Substitutions in a minibinder against the major virion structural protein

Target, the major virion structural protein: MAKNSKIYWNYERPTRAVASVDISAGFGLVLDTTLGDSNQSVPKYKLPAAGGRIDGVSVDDVKAGVFFDLVNEKEKFVPIKAAATFGTGVELAVTAAGKFQIATTDQLVVAISQTGATAVDQVVTALLVAPYSKGA

Starting binder: SSEETVKEMLRQLRELIEQNATGEQVMQLIIELIGEFNKQITVKNAFFVFRETQRMYEEHQERQ

Predicted starting complex, target first:
């Protein structure tokens, strides 16, 4: 039997990326479109706006300017770094630091927690989702 | 240590895979182990557990 397309924990192909700033594994990141050098062939990624979109999650801890792997497959489990405490099954948004916490009204939900966090910086398994605004 | 914690997680995952667990059962155990050990591991460790478990699962499926 071939691999089940519903296996939420395998990644087919991470994207090679360059950090615009220092980042840690489990940060949500966005494409950095403010590049001044048109010869840059590898996309750069920066920290997101709080409650905003993400274009993937970092696999690596790297300094600015260093290559790293980024994962951005929706409907896949990804380990993320918690910005606060929260339970299982919770709609998550990013902070400006790239960590994840309970989404509040009008923030983009980018992931759903599959495990909880009892302290900041704990690893949490989350399901990446196609983003949607947290409604009332 | 985080290295010993990762080894124990992989040991349990390997054992489950060798018992012919489904991909969903393996997925559930990964989630439970990361939740249980989240104070002892890093996010980078968790990515390694995900990738190594996939490798073990695929190898087992090829042997079946």
């Amino acid at each position: 039997m071939a691999k089940n397309s519903k296996i939420y924990w395998n990644y087919e192909r991470p994207t090679r990326a360059v950090a615009s700033v220092d980042i840690s594994a489990g940060f949500g990141l966005v494409l950095d479109t403010t590049l001044g050098d048109s010869n840059q062939s590898v996309p750069k990624y920066k920290l997101p706006a709080a409650g905003g979109r993400i274009d993937g999650v970092s696999v690596d801890d790297v300094k600015a300017g260093v290559f790293f792997d980024l994962v951005n497959e929706k409907e896949k489990f990804v380990p993320i770094k918690a910005a606060a405490t929260f339970g299982t099954g919770v709609e998550l948004a990013v902070t400006a630091a790239g960590k994840f916490q309970i989404a509040t009204t009008d923030q983009l939900v980018v992931a759903i927690s599959q495990t909880g966090a009892t302290a900041v910086d704990q690893v949490v398994t989350a399901l990446l989702v196609a983003p949607y605004s947290k409604g009332a | 240590s985080s290295e010993e914690t990762v080894k124990e997680m992989l040991r349990q995952l390997r054992e489950l895979i060798e018992q012919n667990a489904t991909g969903e059962q393996v997925m559930q155990l990964i989630i439970e182990l990361i939740g249980e050990f989240n104070k002892q591991i890093t996010v980078k460790n968790a990515f390694f557990v995900f990738r190594e478990t996939q490798r073990m699962y695929e190898e087992h499926q090829e042997r079946q």

Every structure and outcome here reflects how a prediction model sees the interface, and none comes from a laboratory measurement.

1. Problem: Is Phe50Met expected to increase the binder's affinity for the target? Solution: Yes, an increase is expected. Phe50, in binder helix 3, lies against target Trp9, Tyr11, Phe77 and Pro79, whereas methionine keeps only Tyr11 and Pro79. Binder Tyr57 gains contact with target Ser5, and binder Gln54 loses target Asn10. A flexible hydrophobic chain may fit here more comfortably than a rigid ring. This becomes the best design so far.

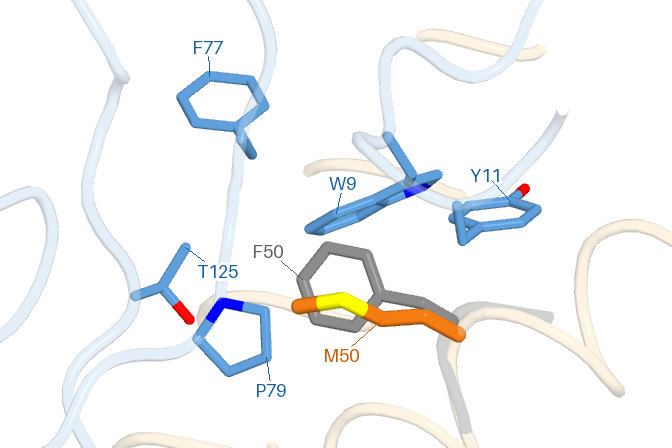
Phe50Met with target Trp9, Tyr11, Phe77 and Pro79, showing the old side chain in gray, the new one in orange and the target's residues in blue. Only one of the repeated predictions is pictured each time, with dashes for its possible hydrogen bonds; only those that persist from model to model count as bonds in the text.

2. Problem: What does Arg51Lys/Thr53Gln do to binding? Solution: It is predicted to weaken binding greatly, leaving no reliable bound arrangement. In binder helix 3, Arg51 rests on target Tyr11, while Thr53 has no consistent partner. Lysine keeps the charge but lacks arginine's flat guanidinium group, which suits an aromatic neighbor. That may matter, though either substitution could be responsible. Neither is kept.

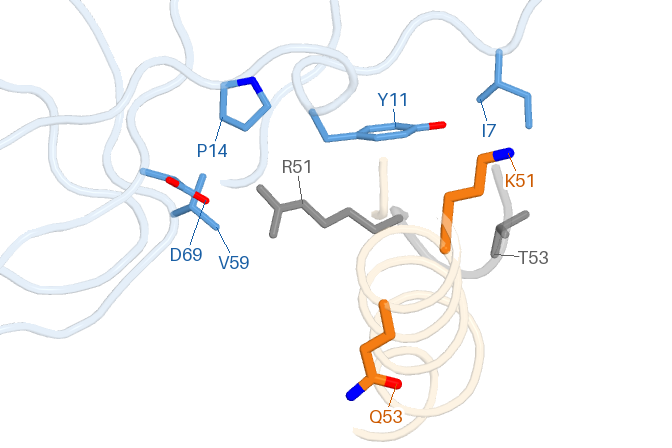
Arg51Lys/Thr53Gln laid onto the earlier design's pose, with target Ile7, Tyr11 and Pro14.

3. Problem: Tighter or looser binding after Glu58Pro? Solution: Looser, by prediction. Binder Glu58 sits near the like-charged target Glu12, and proline removes that pairing without finding a steady contact. Binder Met50 gains a backbone hydrogen bond with target Trp9, but binder Arg51 and Tyr57 lose target Tyr11 and Ser5, respectively. Proline probably distorts helix 3, outweighing any relief from repulsion. Glu58 stays.

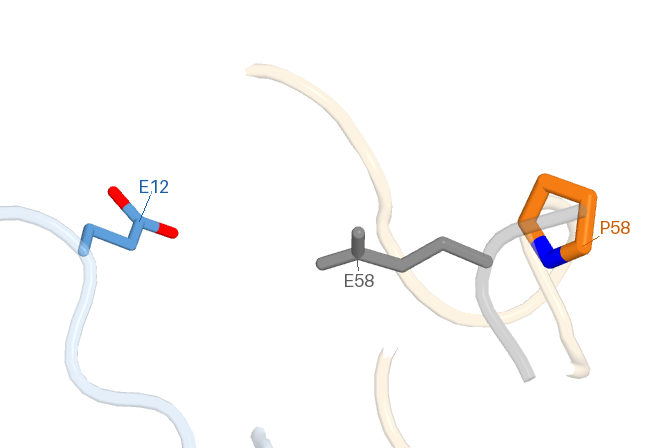
Glu58Pro with target Glu12.

4. Problem: Is Met27Ala/Arg51Val expected to raise affinity? Solution: No; a large decrease is expected. Met27, in binder helix 2, nestles against target Tyr8, Trp9 and Phe77, while alanine only grazes that region. Val51 gives up arginine's contact with target Tyr11, and binder Ile34 and Ile41 both lose target Val123. Both new side chains appear too short for their aromatic partners, though their effects cannot be separated. The pair is dropped.

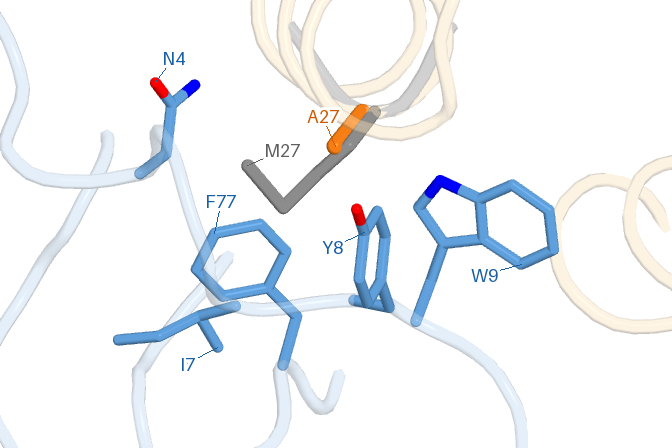
Met27Ala with target Tyr8, Trp9 and Phe77.

5. Problem: What does Lys44Glu/Gln54Glu do to binding? Solution: It sharply weakens predicted binding, and the binder cannot be placed with confidence. In binder helix 3, Lys44 lies loosely by target Ala25, Val59, Asp60 and Asp61, and Gln54 brushes target Trp9, Tyr11 and Glu12. Each substitution would put a negative charge near acidic residues, so repulsion is plausible at either site. The best design so far is unchanged.

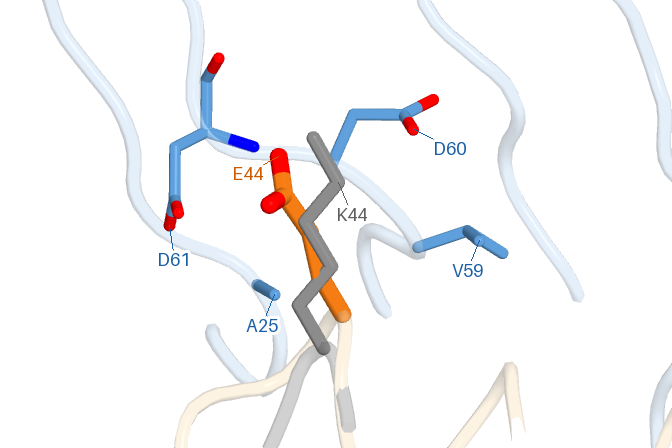
Lys44Glu laid onto the earlier design's pose, with target Val59, Asp60 and Asp61.

6. Problem: Tighter or looser binding after Met50Tyr/Gln61Gly? Solution: Looser, the model suggests. Tyr50 adds target Trp9 and Phe77 to methionine's partners and hydrogen bonds to target Thr125. Binder position 61 only skims target Lys3, before and after. Binder Ile41 and Arg51 lose their packing, although Lys39 and Gln54 gain some. A ring at 50 may displace neighboring contacts, as step 1 would allow, or glycine may loosen helix 3. Neither is retained.

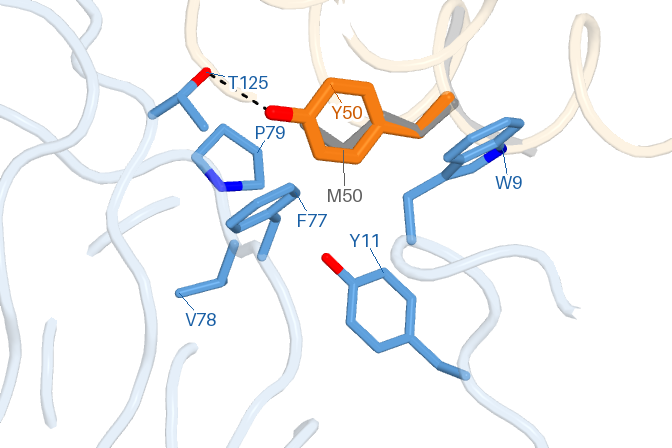
Met50Tyr with target Trp9, Tyr11, Phe77, Pro79 and Thr125.

7. Problem: Is Asn38Thr/Phe47Asn expected to increase affinity? Solution: No; a steep decrease is expected, with no dependable model of the complex. Asn38, in binder helix 2, hydrogen bonds to target Gln122 and the backbone of Gly116. Phe47, in helix 3, fills a largely hydrophobic site formed by target Ser58, Val59, Val71, Val78 and Pro79. Threonine may miss those hydrogen bonds, and a small amide is a poor match for the ring's site. Both are discarded.

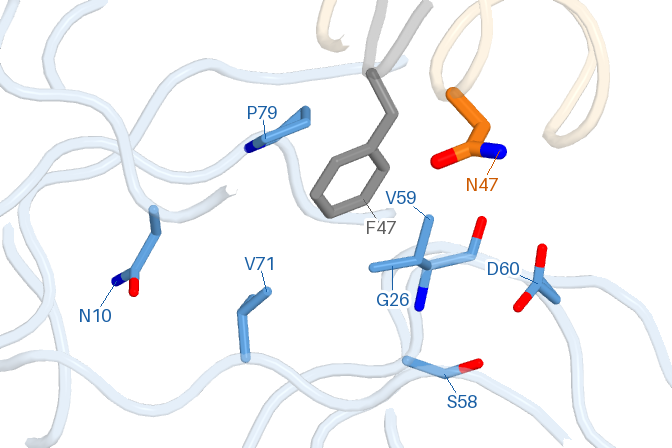
Phe47Asn laid onto the earlier design's pose, with target Ser58, Val59, Val71 and Pro79.

8. Problem: What does Val43Phe/Arg51Phe do to binding? Solution: It is predicted to weaken binding severely, and no convincing binding mode remains. Val43, early in binder helix 3, is tucked among target Ala25, Gly26, Pro79, Lys81 and Val123, where a ring may not fit. Binder Arg51, the partner of target Tyr11, also changes, so crowding is only one candidate explanation. Valine and arginine stay.

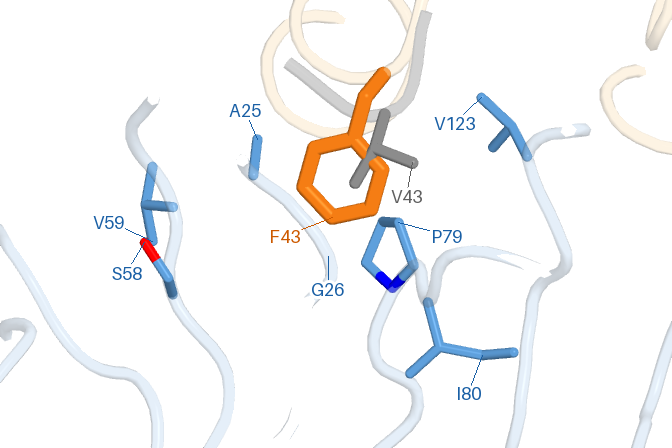
Val43Phe with target Ala25, Gly26, Pro79 and Val123.

9. Problem: Tighter or looser binding after Met27Gln/Ile31Val? Solution: Tighter, by prediction. In binder helix 2, Gln27 keeps methionine's packing against target Tyr8, Trp9 and Phe77 and adds a hydrogen bond to the Tyr8 backbone. Val31 touches target Phe77 and Gln114, as isoleucine does. Elsewhere, binder Lys44 forms a salt bridge with target Asp60, while binder Asn38 and Tyr57 shed some packing. Glutamine seems to offer methionine's reach with a useful polar tip, but the credit belongs to the pair. This is now the best design so far.

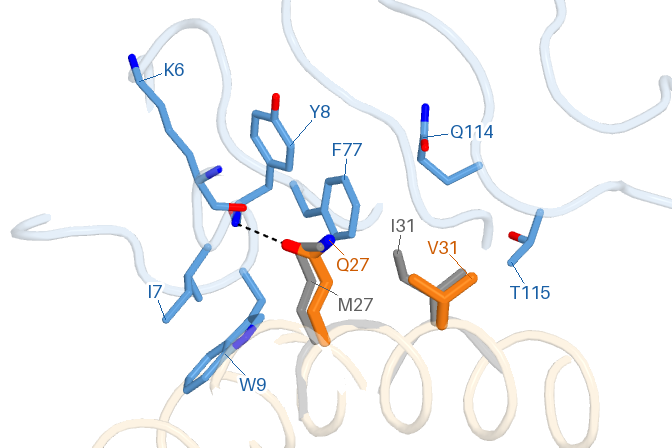
Met27Gln/Ile31Val with target Tyr8, Trp9, Phe77 and Gln114.

10. Problem: Is Ile41Lys/Lys44Met expected to increase affinity? Solution: No; a large decrease is expected, and the binder's position becomes uncertain. Ile41, in the loop before binder helix 3, leans on target Val123, an unpromising partner for a charged group. Methionine at 44 cannot form lysine's salt bridge with target Asp60. Either change could be costly, and neither carries forward.

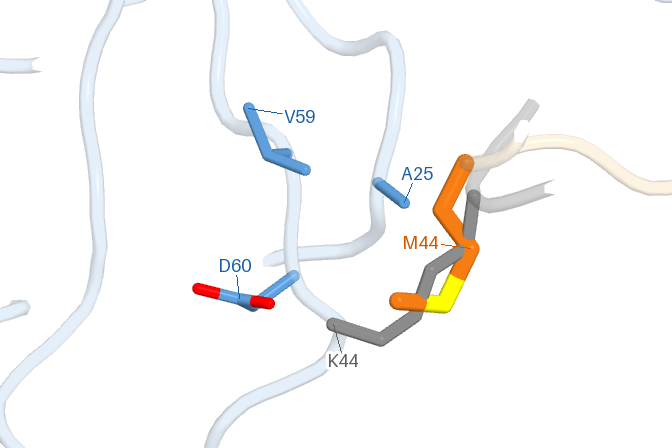
Lys44Met with target Ala25, Val59 and Asp60.

11. Problem: What does Lys44Ile do to binding? Solution: It greatly weakens predicted binding, leaving no trustworthy pose. This step isolates binder position 44, replacing the salt-bridge partner of target Asp60 with a branched, uncharged side chain. The result suggests that positive charge matters beside this acidic loop, in keeping with steps 5 and 10. Lys44 stays.

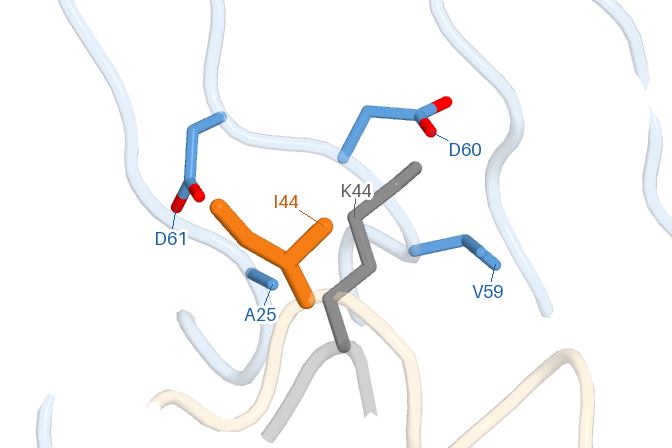
Lys44Ile laid onto the earlier design's pose, with target Val59, Asp60 and Asp61.

12. Problem: Tighter or looser binding after Val43Met? Solution: Much looser in the prediction, which finds no secure placement. Methionine is hydrophobic like valine, but longer. Since it is the only change, the likely lesson is that the site around target Ala25, Gly26, Pro79, Lys81 and Val123 has little spare room, which also fits step 8. Binder Val43 stays.

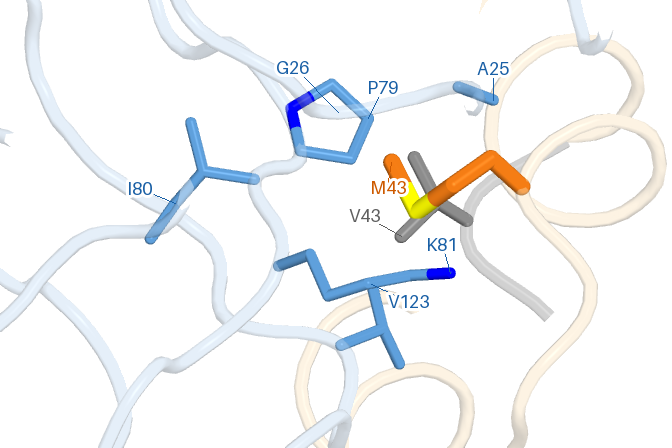
Val43Met laid onto the earlier design's pose, with target Ala25, Gly26, Pro79, Lys81 and Val123.

13. Problem: Is Gln27Glu/Lys44Leu expected to raise affinity? Solution: No; a marked decrease is expected, with no credible bound structure. Binder Gln27 hydrogen bonds to the backbone of target Tyr8. Glutamate has a similar shape, but cannot donate a hydrogen bond when ionized and brings charge to an aromatic surface. Leu44 also forfeits the salt bridge to target Asp60, which might suffice to explain the result. The pair is set aside.

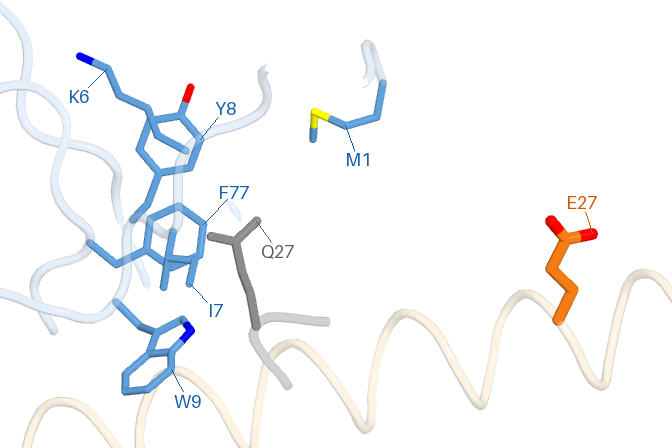
Gln27Glu laid onto the earlier design's pose, with target Tyr8, Trp9 and Phe77.

14. Problem: What does Gly35Asp/Asn38Gln do to binding? Solution: It strengthens predicted binding. In binder helix 2, Asp35 rests against target Thr115, which glycine hardly reaches. Gln38 keeps asparagine's hydrogen bonds to target Gln122 and the Gly116 backbone, adds one to the Val123 backbone, and packs against Gln122 and Val123. The extra reach at both positions probably helps, even though binder Lys44 loses its salt bridge to target Asp60. Both substitutions join the best design so far.

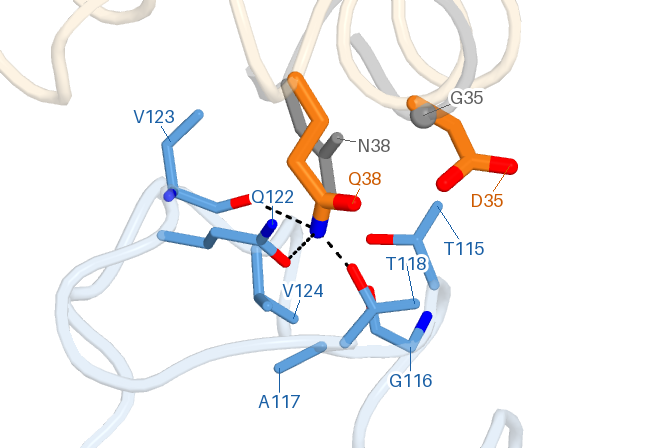
Gly35Asp/Asn38Gln with target Thr115, Gly116, Gln122 and Val123.

15. Problem: Tighter or looser binding after Phe47Gln? Solution: Far looser, by prediction, and the complex is no longer well defined. This step changes binder Phe47 alone. A polar amide presumably cannot replace the broad nonpolar surface that the ring presents to target Val59, Val71, Val78 and Pro79, consistent with step 7. Phenylalanine stays.

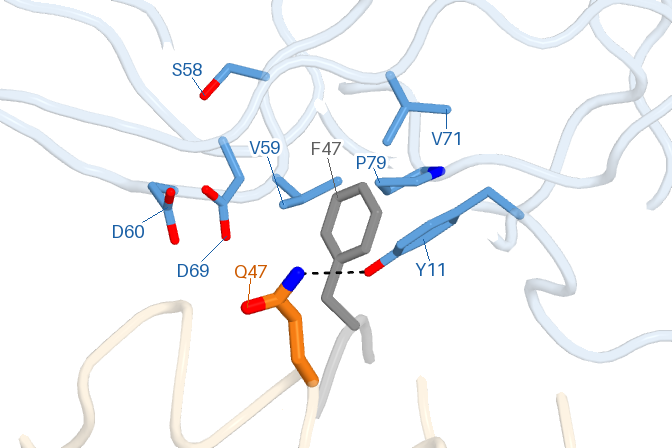
Phe47Gln with target Ser58, Val59, Val71 and Pro79.

16. Problem: Is Val31Thr/Lys44Met expected to increase affinity? Solution: No; a large decrease is expected, without a reliable pose. Binder Val31 sits against target Phe77, and threonine would swap a methyl group for a hydroxyl beside that ring. Binder Lys44 now only brushes the target around Asp60 and Asp61, but its charge may still count. This step cannot tell the two effects apart, and both substitutions are dropped.

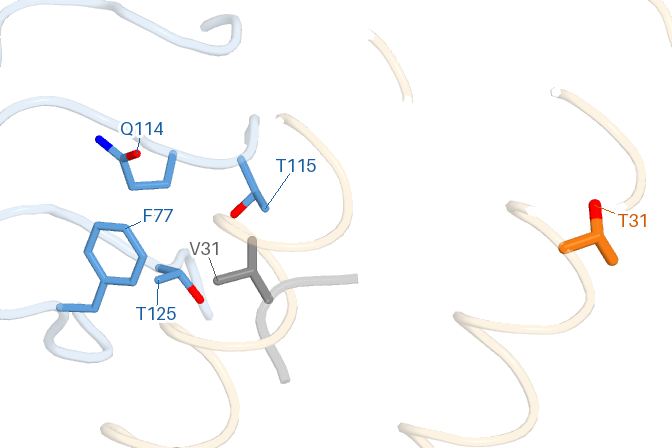
Val31Thr laid onto the earlier design's pose, with target Phe77, Gln114 and Thr115.

17. Problem: What does Gly23Met/Gln27Val do to binding? Solution: It weakens predicted binding. In binder helix 2, Met23 grazes target Trp9 just as glycine does. Val27 lies against target Tyr8, Trp9 and Phe77 but lacks glutamine's hydrogen bond to the Tyr8 backbone. Binder Gln38 also trades its hydrogen bonds with target Gln122 and Val123 for bonds to Thr118. These polar changes may explain the decline, though neither substitution is tested alone. Neither is kept.

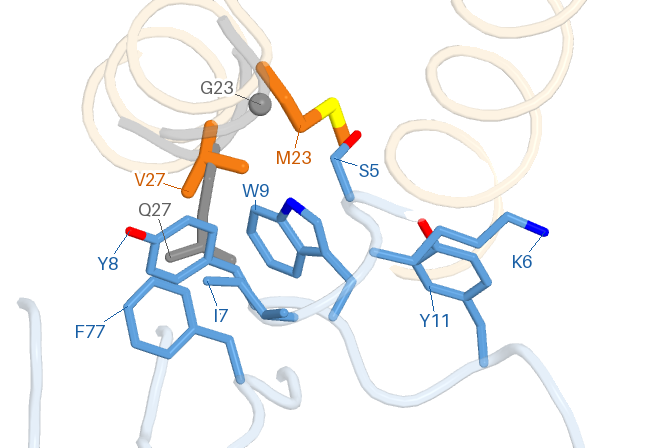
Gly23Met/Gln27Val with target Tyr8, Trp9 and Phe77.

18. Problem: Tighter or looser binding after Lys44Tyr? Solution: Much looser, according to the model, which cannot place the binder confidently. Binder Lys44 makes only glancing contact with target Ala25, Val59, Asp60 and Asp61, so direct contacts do not explain so large a change. Longer-range attraction to the aspartates may, since every replacement tried here removes the positive charge. Lysine stays.

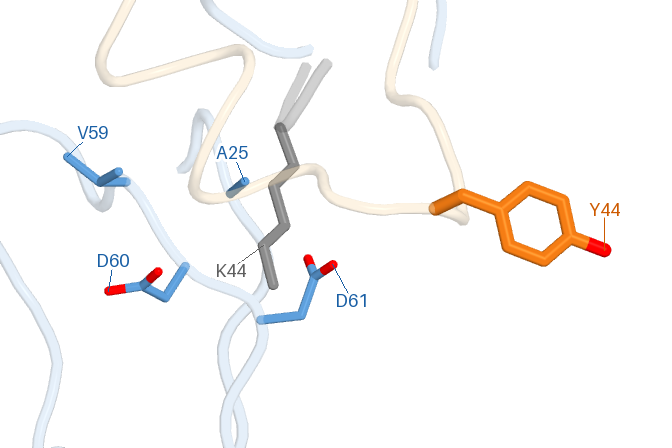
Lys44Tyr laid onto the earlier design's pose, with target Val59, Asp60 and Asp61.

19. Problem: Is Phe47Leu/Tyr57Gln expected to increase affinity? Solution: No; a steep decrease is expected, and no dependable complex emerges. Leucine is hydrophobic but may underfill binder Phe47's site among target Val59, Val71, Val78 and Pro79. Gln57 removes the ring that helix 3 lays against target Trp9. With both aromatics changed together, leucine alone remains untested. The pair is not kept.

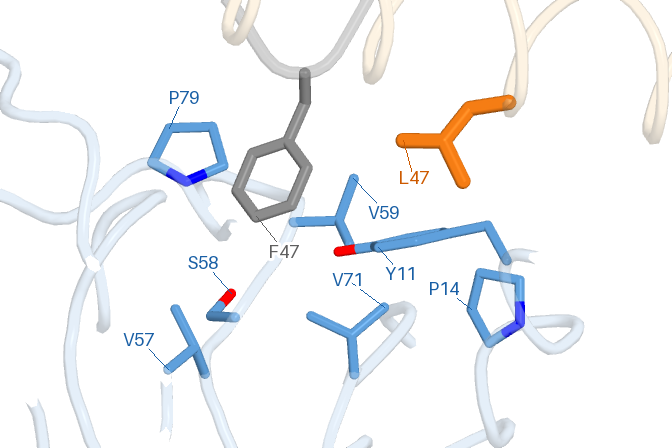
Phe47Leu laid onto the earlier design's pose, with target Ser58, Val59, Val71 and Pro79.

The best design overall comes from step 14 and carries Met27Gln/Ile31Val/Gly35Asp/Asn38Gln/Phe50Met. It has a confidently modelled interface and is predicted to bind far better than the starting binder.

Final binder: SSEETVKEMLRQLRELIEQNATGEQVQQLIVELIDEFQKQITVKNAFFVMRETQRMYEEHQERQ

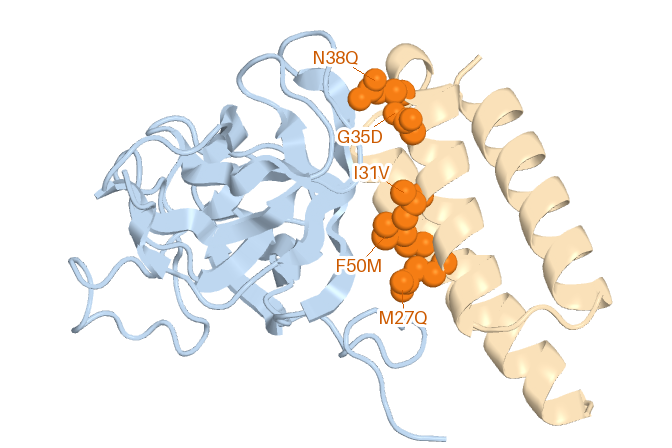
The whole final complex, with the target in pale blue, the binder in pale orange and the side chains that differ from the start as orange spheres.

The predictions favor a closely fitted hydrophobic core on binder helix 3: compact Val43 beside target Ala25 and Gly26, aromatic Phe47 among target Val59, Val71, Val78 and Pro79, and flexible Met50 against target Phe77 and Pro79. They also favor Lys44 near target Asp60 and Asp61, even without a salt bridge. Single substitutions support the choices at 43, 44, 47 and 50.

On helix 2, the predictions favor glutamines at 27 and 38, which combine packing with hydrogen bonds to the target backbone, along with Val31 on target Phe77 and Asp35 on target Thr115, though these are tested only in pairs. Binder Ile34 and Ile41 cover target Val123, Arg51 rests on target Tyr11, and Gln54 and Tyr57 meet target Trp9. The predictions argue against extra bulk at 43, loss of positive charge at 44, polar side chains at 47 and proline at 58, and, less conclusively, against shortening 27 or replacing Arg51.